Interviewer: The target is SERP0741, an uncharacterized N-acetyltransferase from Staphylococcus epidermidis: MGEVKHLQINYKTDELFADFREFGNKNLYMIEELKGQMIDASSDSPFYGIFVGNKLVARMALLDKGEVEETYFPNSNYYILLWKLEVLDTYQRRGYAKQLLNFAKENKKPIKAIARNNSKAFFLTQGFKDVATKNPEGHDILIWNP

The starting binder is an antibody Fv: VH: QVQLQESGPGLVKPSETLSLTCTVSGFSISSGFWHWVRQAPGKGLEWLGVINGKGMSIYNTPFTSRLTISVDTSKNQFSLKLSSVTAADTAVYYCARNSQFAIAHWGQGTLVTVSS VL: EIVLTQSPDFQSVTPKEKVTITCRASQSVGFNLHWYQQKPDQSPKLLIKHISFLLSGIPSRFSGSGSGTDFTLTINSLEAEDAATYYCQQNIGYPITFGQGTKLEIK

Structure prediction before any mutation:
């Protein structure tokens, strides 16, 4: 089982994410938009992942938010936004998603997760709570407190 | 290219207030975590505090009574005021930006000497 | 407050040798342990974040390892340009703290 690694946004990003279903022209546009909010897109990349050999088999995005999330975390000065959690189909049920979430939890900050419908049950097993709200794109919002 | 640049008086008299400004160019100060760190001559790095674009600040414990960090988003600047200074406050002062969990971008630093 | 204690405080090293710098935290910092290099008269430079992630443009001779409270920065085959002071830093909580620093000099 590989270690969690920070992924750079660079010329290899398209190849690296090619097998993940939440990647494509819309995701490339989102990456360009994120670069506009970063000083150094390589070092500021929100993406983390796990490799088996040279193959990326699991990934997630984390953003370190230096602000109060007043709806869900009114008593915390900051929180983490987690999204794009995905494990490739043939590598599922091997603990990779849990390993990524444990990495996120070790930051000891509240986590607001944006989950696709098919991943909500997994977040619930990991101690996240469903707040019965969807973002504008229809994705479930789940929260975790340290 | 994003740059952070410290400015302010290089000499401050004891008991007065040390005041510095960090000007950020090429990136909006409304996003991220903005730090002040200092280094006394020949000594290590000492974290002073952090502020975000909405003005939320957290200070290192020894400085809570003397330190104010503030942000001016219209000028894309954040500032430090340290009151009642002594010779122990002589240091190079750095402004810096936290980027995705770590302090990744630093200004050049400015030496402030506290002397009569 | 979390105290970070580095070892050694100072080391004089022959070029091309392996250098190991340790950082011990007074309590667990999880993955929130980062390493900085500061050359004389320069600002600190982030080398490694989250224990082992090498920043863009940092030579591959630098590596980081460890967990919990015990962490190591390793420089394989030291180069003359690596003469600097190295700091570990934690931000699992506030206040953020740095180690006292390790100064490396080249023989």
């Amino acid at each position: 089982m590989g270690e969690v690694k920070h992924l750079q946004i660079n010329y290899k990003t398209d190849e690296l994410f090619a097998d993940f279903r939440e990647f494509g022209n819309k995701n490339l546009y989102m990456i360009e938009e994120l670069k506009g909010q970063m000083i150094d897109a390589s070092s500021d990349s929100p993406f983390y992942g796990i490799f088996v050999g040279n193959k990326l088999v699991a990934r997630m995005a984390l953003l370190d938010k230096g602000e109060v999330e007043e709806t869900y975390f009114p008593n915390s000065n900051y929180y983490i936004l987690l999204w794009k959690l995905e494990v490739l189909d043939t590598y599922q049920r091997r603990g990779y998603a849990k390993q990524l979430l444990n990495f996120a939890k070790e930051n000891k900050k509240p986590i607001k997760a944006i989950a696709r419908n098919n991943s909500k049950a997994f977040f619930l097993t990991q101690g996240f709570k469903d707040v019965a709200t969807k973002n504008p794109e229809g994705h479930d919002i789940l929260i975790w407190n340290p | 290219q994003v740059q952070l640049q410290e400015s302010g008086p290089g000499l401050v008299k004891p008991s007065e207030t040390l005041s510095l400004t960090c000007t950020v160019s090429g990136f909006s100060i409304s996003s991220g975590f903005w730090h002040w760190v200092r280094q006394a001559p020949g000594k290590g790095l000492e974290w002073l505090g952090v502020i975000n674009g909405k003005g939320m600040s957290i200070y290192n414990t020894p400085f809570t009574s003397r330190l104010t960090i503030s942000v001016d988003t219209s000028k894309n600047q954040f500032s430090l005021k340290l009151s009642s200074v002594t010779a122990a406050d002589t240091a190079v002062y750095y402004c810096a930006r936290n980027s995705q969990f770590a302090i990744a971008h630093w200004g050049q630093g400015t030496l402030v000497t506290v002397s009569s | 407050e979390i105290v970070l204690t580095q070892s050694p405080d100072f080391q004089s090293v022959t070029p091309k040798e392996k250098v190991t710098i340790t950082c011990r935290a007074s309590q667990s910092v999880g993955f929130n342990l980062h390493w900085y290099q500061q050359k004389p008269d320069q600002s600190p430079k982030l080398l490694i974040k989250h224990i082992s992630f090498l920043l863009s443009g940092i030579p591959s001779r630098f590596s980081g390892s460890g967990s919990g409270t015990d962490f190591t920065l390793t420089i394989n085959s030291l180069e003359a340009e690596d003469a600097a002071t190295y700091y570990c830093q934690q931000n699992i909580g506030y206040p953020i703290t740095f180690g006292q620093g390790t100064k490396l000099e080249i023989k």

Where do they meet?

Designer: The heavy chain, HC, covers target I39, D44 and the stretch from L62 to V68. The light chain, LC, meets target H6 and the helix carrying F103, E106 and N107. Numbering is sequential along each chain, not by an antibody scheme. All structures and binding effects here are computed predictions, not laboratory measurements.

Interviewer: What happens with LC F31D and LC S56T?

Designer: The design ties with the parent sequence, our running best, so neither mutation is kept. In CDR-L1, the aspartate still touches target F103 but loses E106, a fellow acid. In CDR-L2, the threonine turns a glancing contact with target Q8 into a hydrogen bond.

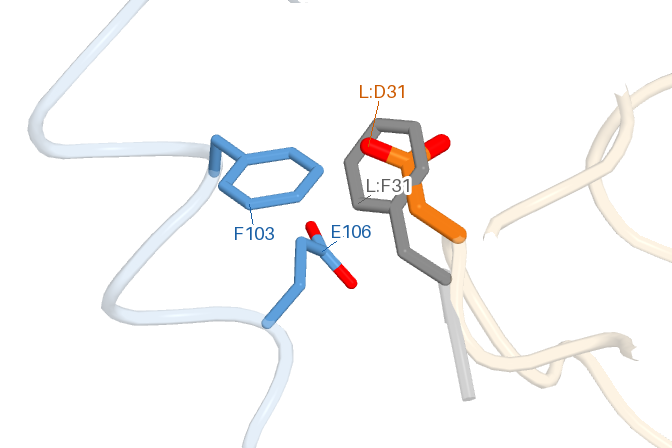
LC F31D beside target F103 and E106, with the old side chain gray, the new one orange and target residues blue. Throughout, dashed lines are the polar contacts of just the one model drawn; the text goes by what most predictions agree on, which may be fewer bonds.

Interviewer: And HC R97L with LC S52R?

Designer: No predicted change, and the parent sequence stays. The CDR-H3 leucine holds on to target I39 but gives up the salt bridge to D44. The CDR-L2 arginine adds one to target E3 and hydrogen bonds to the V4 backbone, so the effects may cancel.

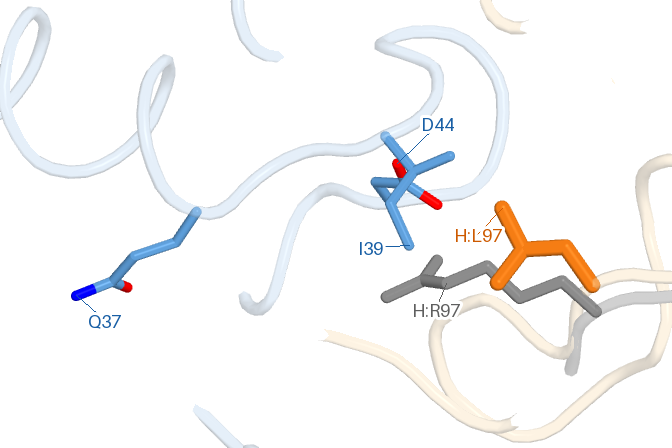
HC R97L with target Q37, I39 and D44.

Interviewer: What about LC F31Y alone?

Designer: A large predicted loss. The phenylalanine rests against target F103 and E106, whereas with tyrosine the antibody cannot be placed reliably. The extra hydroxyl may not fit; polarity alone is a weak explanation, since the aspartate design holds level.

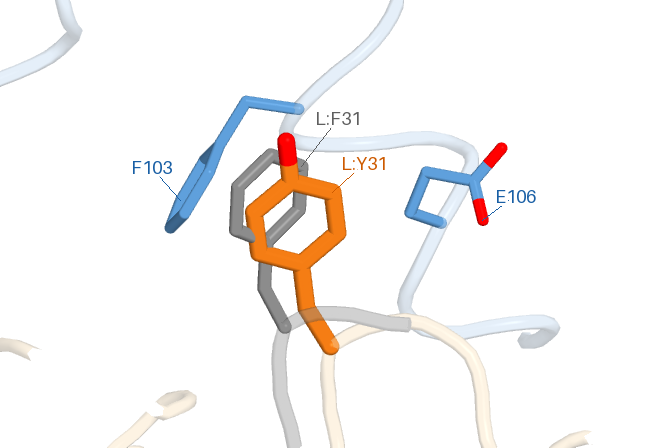
LC F31Y with target F103 and E106.

Interviewer: How do LC H50F and LC S52K fare?

Designer: They probably underperform in silico. The phenylalanine extends the histidine's contact with target F103 to Y48 and N107, and the lysine pairs with target E3. However, HC M56 leaves target N77 and HC Q100 loses its bond to the L62 backbone. These mixed changes don't clearly explain the result.

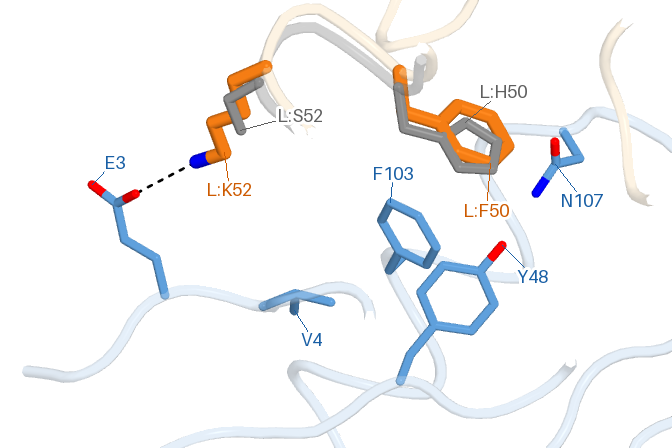
LC H50F and LC S52K with target E3, V4, Y48, F103 and N107.

Interviewer: Suppose we combine HC F33Y and LC F53Y?

Designer: That underperforms badly in silico, with no dependable binding mode. HC F33, in CDR-H1, lies against target D64, K65, G66 and Y78, while LC F53, in CDR-L2, touches target H6. Either new hydroxyl could be costly to bury.

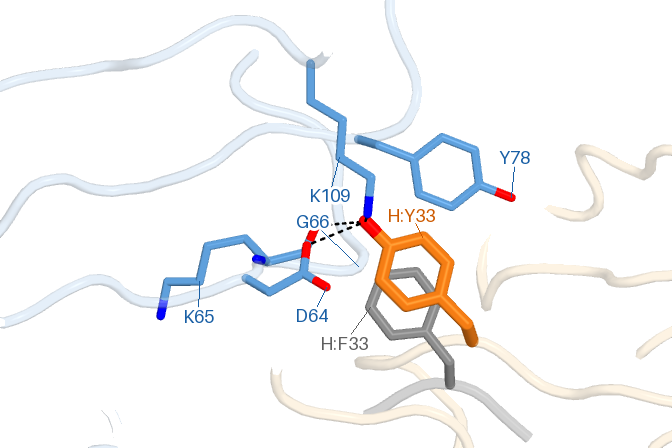
HC F33Y with target D64, K65, G66, Y78 and K109.

Interviewer: And HC F101M with LC F31I?

Designer: The predicted loss is large, and the complex becomes uncertain. HC F101, in CDR-H3, nestles among target L62, D64, I80 and N107, its backbone bonding to D64. Flexible methionine may fill that space less well than a ring, though the LC contact with the helix is mutated too.

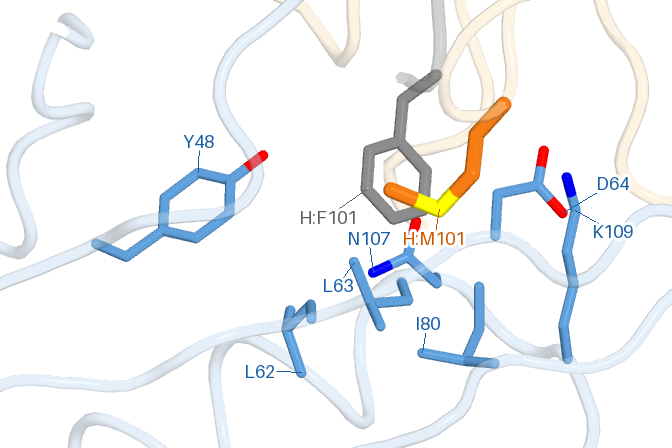
HC F101M among target residues including L62, D64, I80 and N107.

Interviewer: What does LC I92M do?

Designer: It falls far behind in silico and gives no trustworthy structure. The CDR-L3 isoleucine leans on target K108, and its compact, branched shape may suit that spot better than a longer chain.

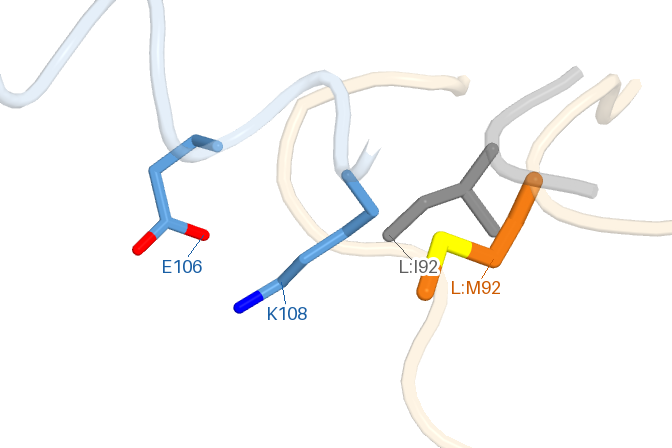
LC I92M with target E106 and K108.

Interviewer: How about HC F101H and LC S52M?

Designer: Another large predicted loss, with the docking unresolved. LC S52 only grazes target E3, so I suspect the histidine, which is smaller and more polar than phenylalanine beside hydrophobic target L62 and I80. The pair cannot establish that.

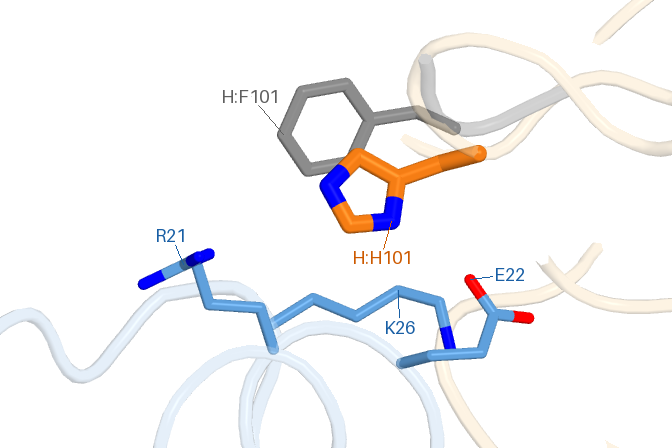
HC F101H with target R21, E22 and K26, the old binder laid onto the new pose.

Interviewer: And LC N32Q?

Designer: It comes out level in silico and is not kept. The longer CDR-L1 amide swaps a hydrogen bond to the target E106 backbone for one to N107, apparently an even trade.

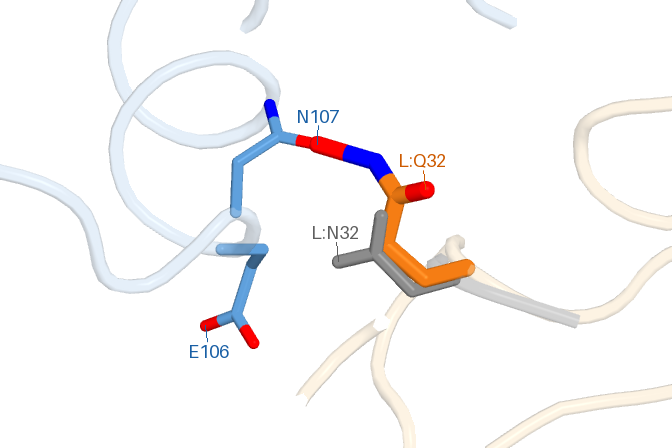
LC N32Q with target E106 and N107.

Interviewer: What comes of HC M56Q?

Designer: A predicted gain, and this becomes the parent sequence. The CDR-H2 methionine touches target V68 and N77. Glutamine keeps the V68 contact and hydrogen bonds to its backbone, suggesting that this loop rewards a polar tip of similar reach. HC S99 also gains bonds to target S43 and the D44 backbone.

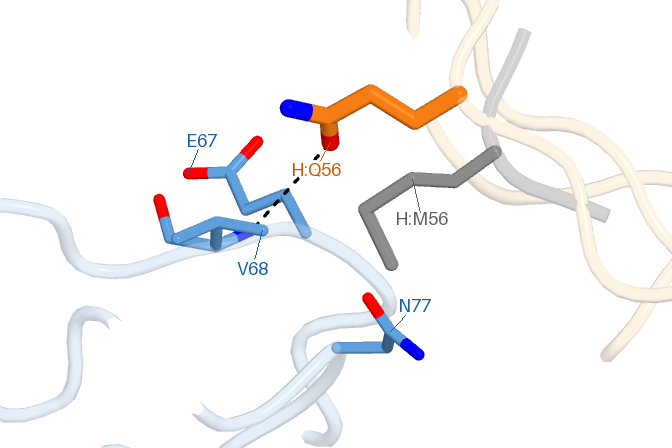
HC M56Q with target E67, V68 and N77.

Interviewer: On that parent sequence, what about HC F33L with LC F31I?

Designer: The pair outperforms it in silico, and both carry forward. The leucine touches target G66 and Y78, where the ring touches D64 and G66. The isoleucine retains target F103 and E106. LC H50 gains a hydrogen bond to target N107, while HC S99 loses its bonds to S43 and D44. Smaller hydrophobic side chains may seat better, but neither mutation can take sole credit.

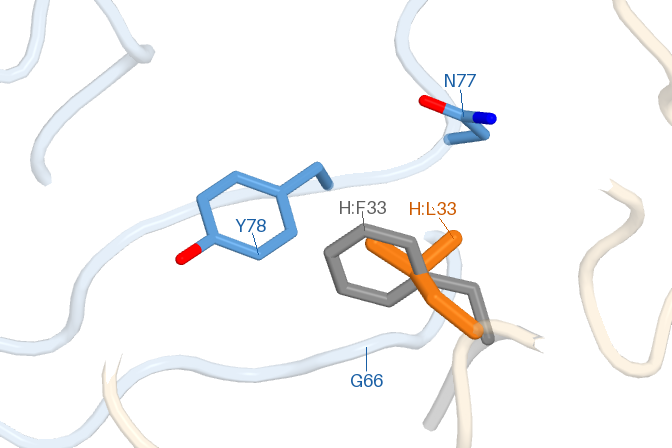
HC F33L with target G66, N77 and Y78, the old binder laid onto the new pose.

Interviewer: And HC Q100K with HC F101N?

Designer: This design underperforms by a wide margin in silico, with no convincing arrangement. In the parent sequence, HC Q100 bonds to the backbone of target L62 and D64, next to the HC F101 ring. Lysine cannot accept hydrogen bonds as an amide does, and asparagine offers little hydrophobic surface, so both may hurt.

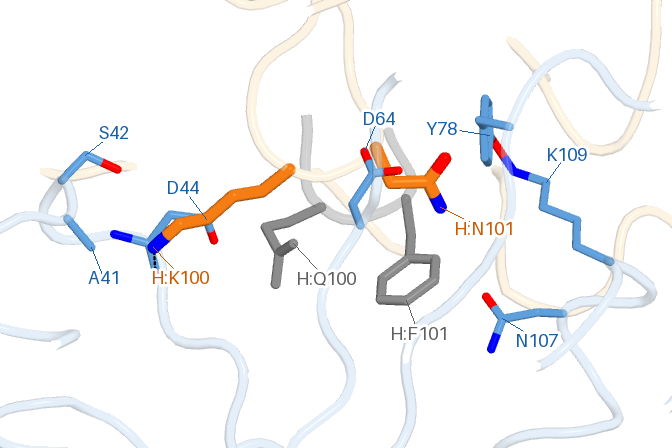
HC Q100K and HC F101N with target residues including D44, D64, Y78 and N107.

Interviewer: How does HC R97Y do?

Designer: It brings a predicted loss. The arginine merely brushes target D40 in this parent sequence, and tyrosine settles against I39, so the contacts don't explain it. Losing positive charge near target D40 and D44 might matter; the earlier leucine design holds level, but has a second mutation that could compensate.

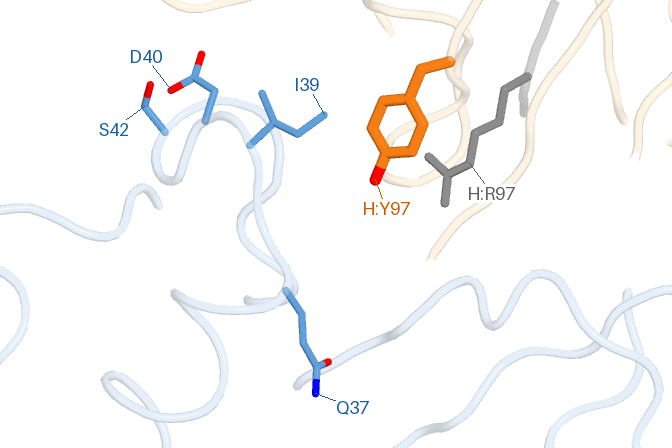
HC R97Y with target Q37, I39, D40 and S42.

Interviewer: What about HC N52T?

Designer: It underperforms in silico. The CDR-H2 asparagine skims target G66, V68 and N77, while threonine presses on N77. Contacts give no clear reason, though asparagine bonds to the target backbone in several other models, which threonine may do less easily.

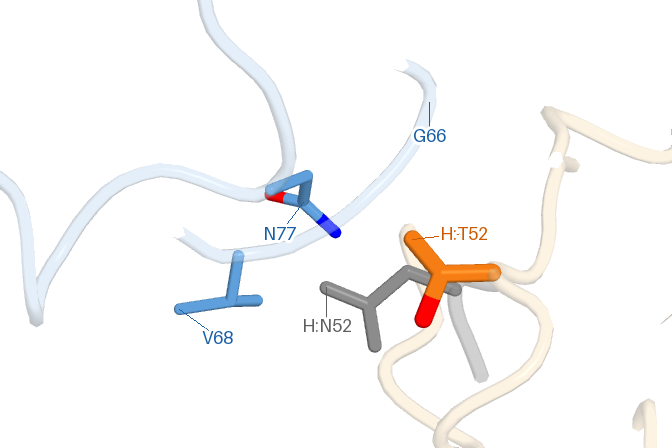
HC N52T with target G66, V68 and N77.

Interviewer: And LC I92W?

Designer: The result is a large predicted loss. Tryptophan keeps little of the isoleucine's contact with target K108, and the antibody shifts. Together with the methionine design, this suggests that shape matters here beyond hydrophobicity.

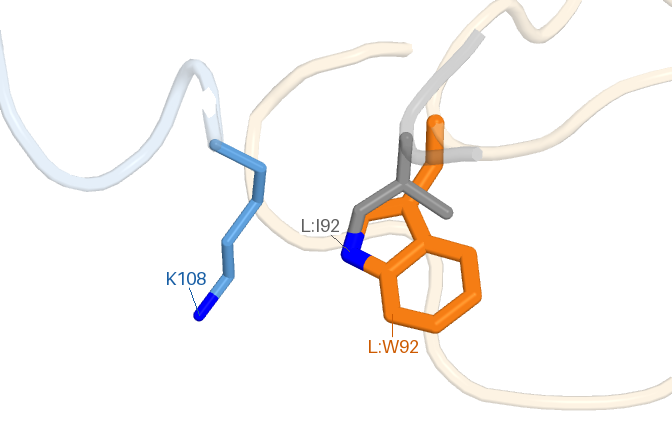
LC I92W with target K108.

Interviewer: What happens with HC F101L and LC F53E?

Designer: They underperform severely in silico, leaving no credible complex. LC F53 now touches target K5, H6, Y48 and F103, a partly aromatic patch that may suit glutamate poorly. The leucine removes the ring beside target L62 and I80. Either could be responsible.

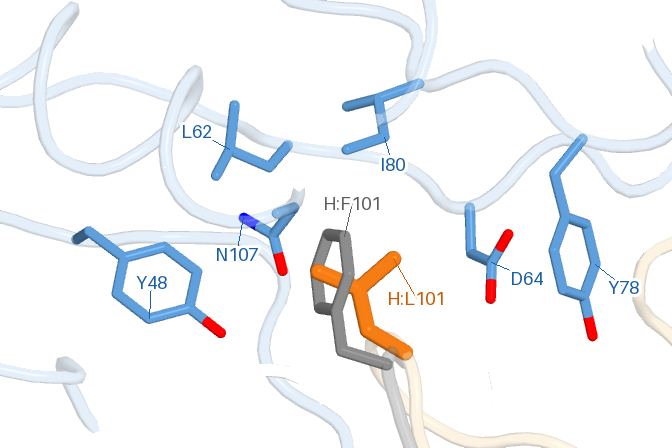
HC F101L with target Y48, L62, D64, Y78, I80 and N107.

Interviewer: And HC I58Y?

Designer: It gives a predicted gain and is kept. Both side chains only just reach target N77 from CDR-H2, so the effect may be indirect. The LC I31 backbone gains a hydrogen bond to target E106, and the LC N91 backbone one to target K109. Meanwhile, HC L33 leaves target Y78 and LC N32 loses its bond to E106.

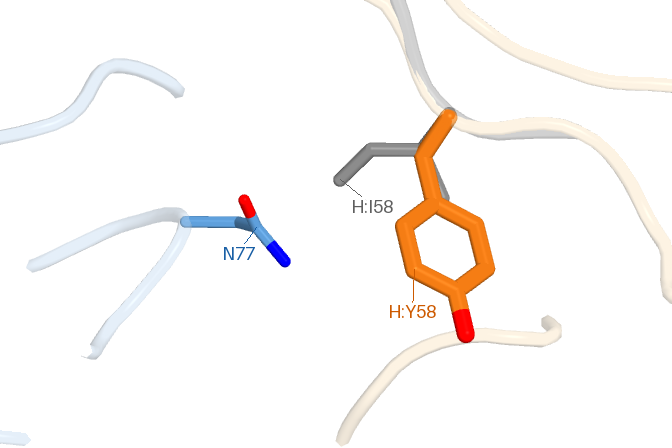
HC I58Y with target N77, the old binder laid onto the new pose.

Interviewer: Which design is best overall?

Designer: The one carrying HC F33L, HC M56Q, HC I58Y and LC F31I. It far outperforms the start in silico, and its interface is confidently modelled. Its sequence is: VH: QVQLQESGPGLVKPSETLSLTCTVSGFSISSGLWHWVRQAPGKGLEWLGVINGKGQSYYNTPFTSRLTISVDTSKNQFSLKLSSVTAADTAVYYCARNSQFAIAHWGQGTLVTVSS VL: EIVLTQSPDFQSVTPKEKVTITCRASQSVGINLHWYQQKPDQSPKLLIKHISFLLSGIPSRFSGSGSGTDFTLTINSLEAEDAATYYCQQNIGYPITFGQGTKLEIK

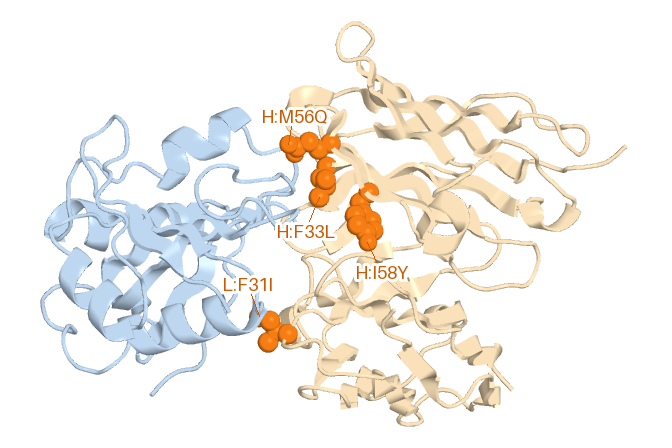
The whole final complex, with the target pale blue, the binder pale orange and side chains that differ from the start as orange spheres.

Interviewer: So what does this target want from a binder?

Designer: The predictions favor phenylalanine at HC 101, set against target L62, D64, I80 and N107. Every design replacing it suffers a large predicted loss, although each has a second mutation. Around it, the amides of HC N98 and HC Q100 bond to target D64, and HC R97 supplies a positive charge for D44.

Along the target loop from G66 to V68, they favor asparagine at HC 52 and glutamine at HC 56, both able to bond to backbone, with tyrosine at HC 58 near target N77. Leucine at HC 33 and isoleucine at LC 31 are favored as a pair, the latter lying on the target helix. The best design also keeps LC H50 against that helix, aromatic LC F53 by target H6, Y48 and F103, and branched LC I92 on target K108.

The predictions argue against tyrosine at LC 31 or HC 97, threonine at HC 52, and longer or bulkier residues at LC 92. Paired mutations also cast doubt on tyrosine at HC 33 and on more polar residues at LC 53. Designs that add a salt bridge to target E3 show no predicted gain, so the better prospects are a close hydrophobic fit and hydrogen bonds to the target's backbone.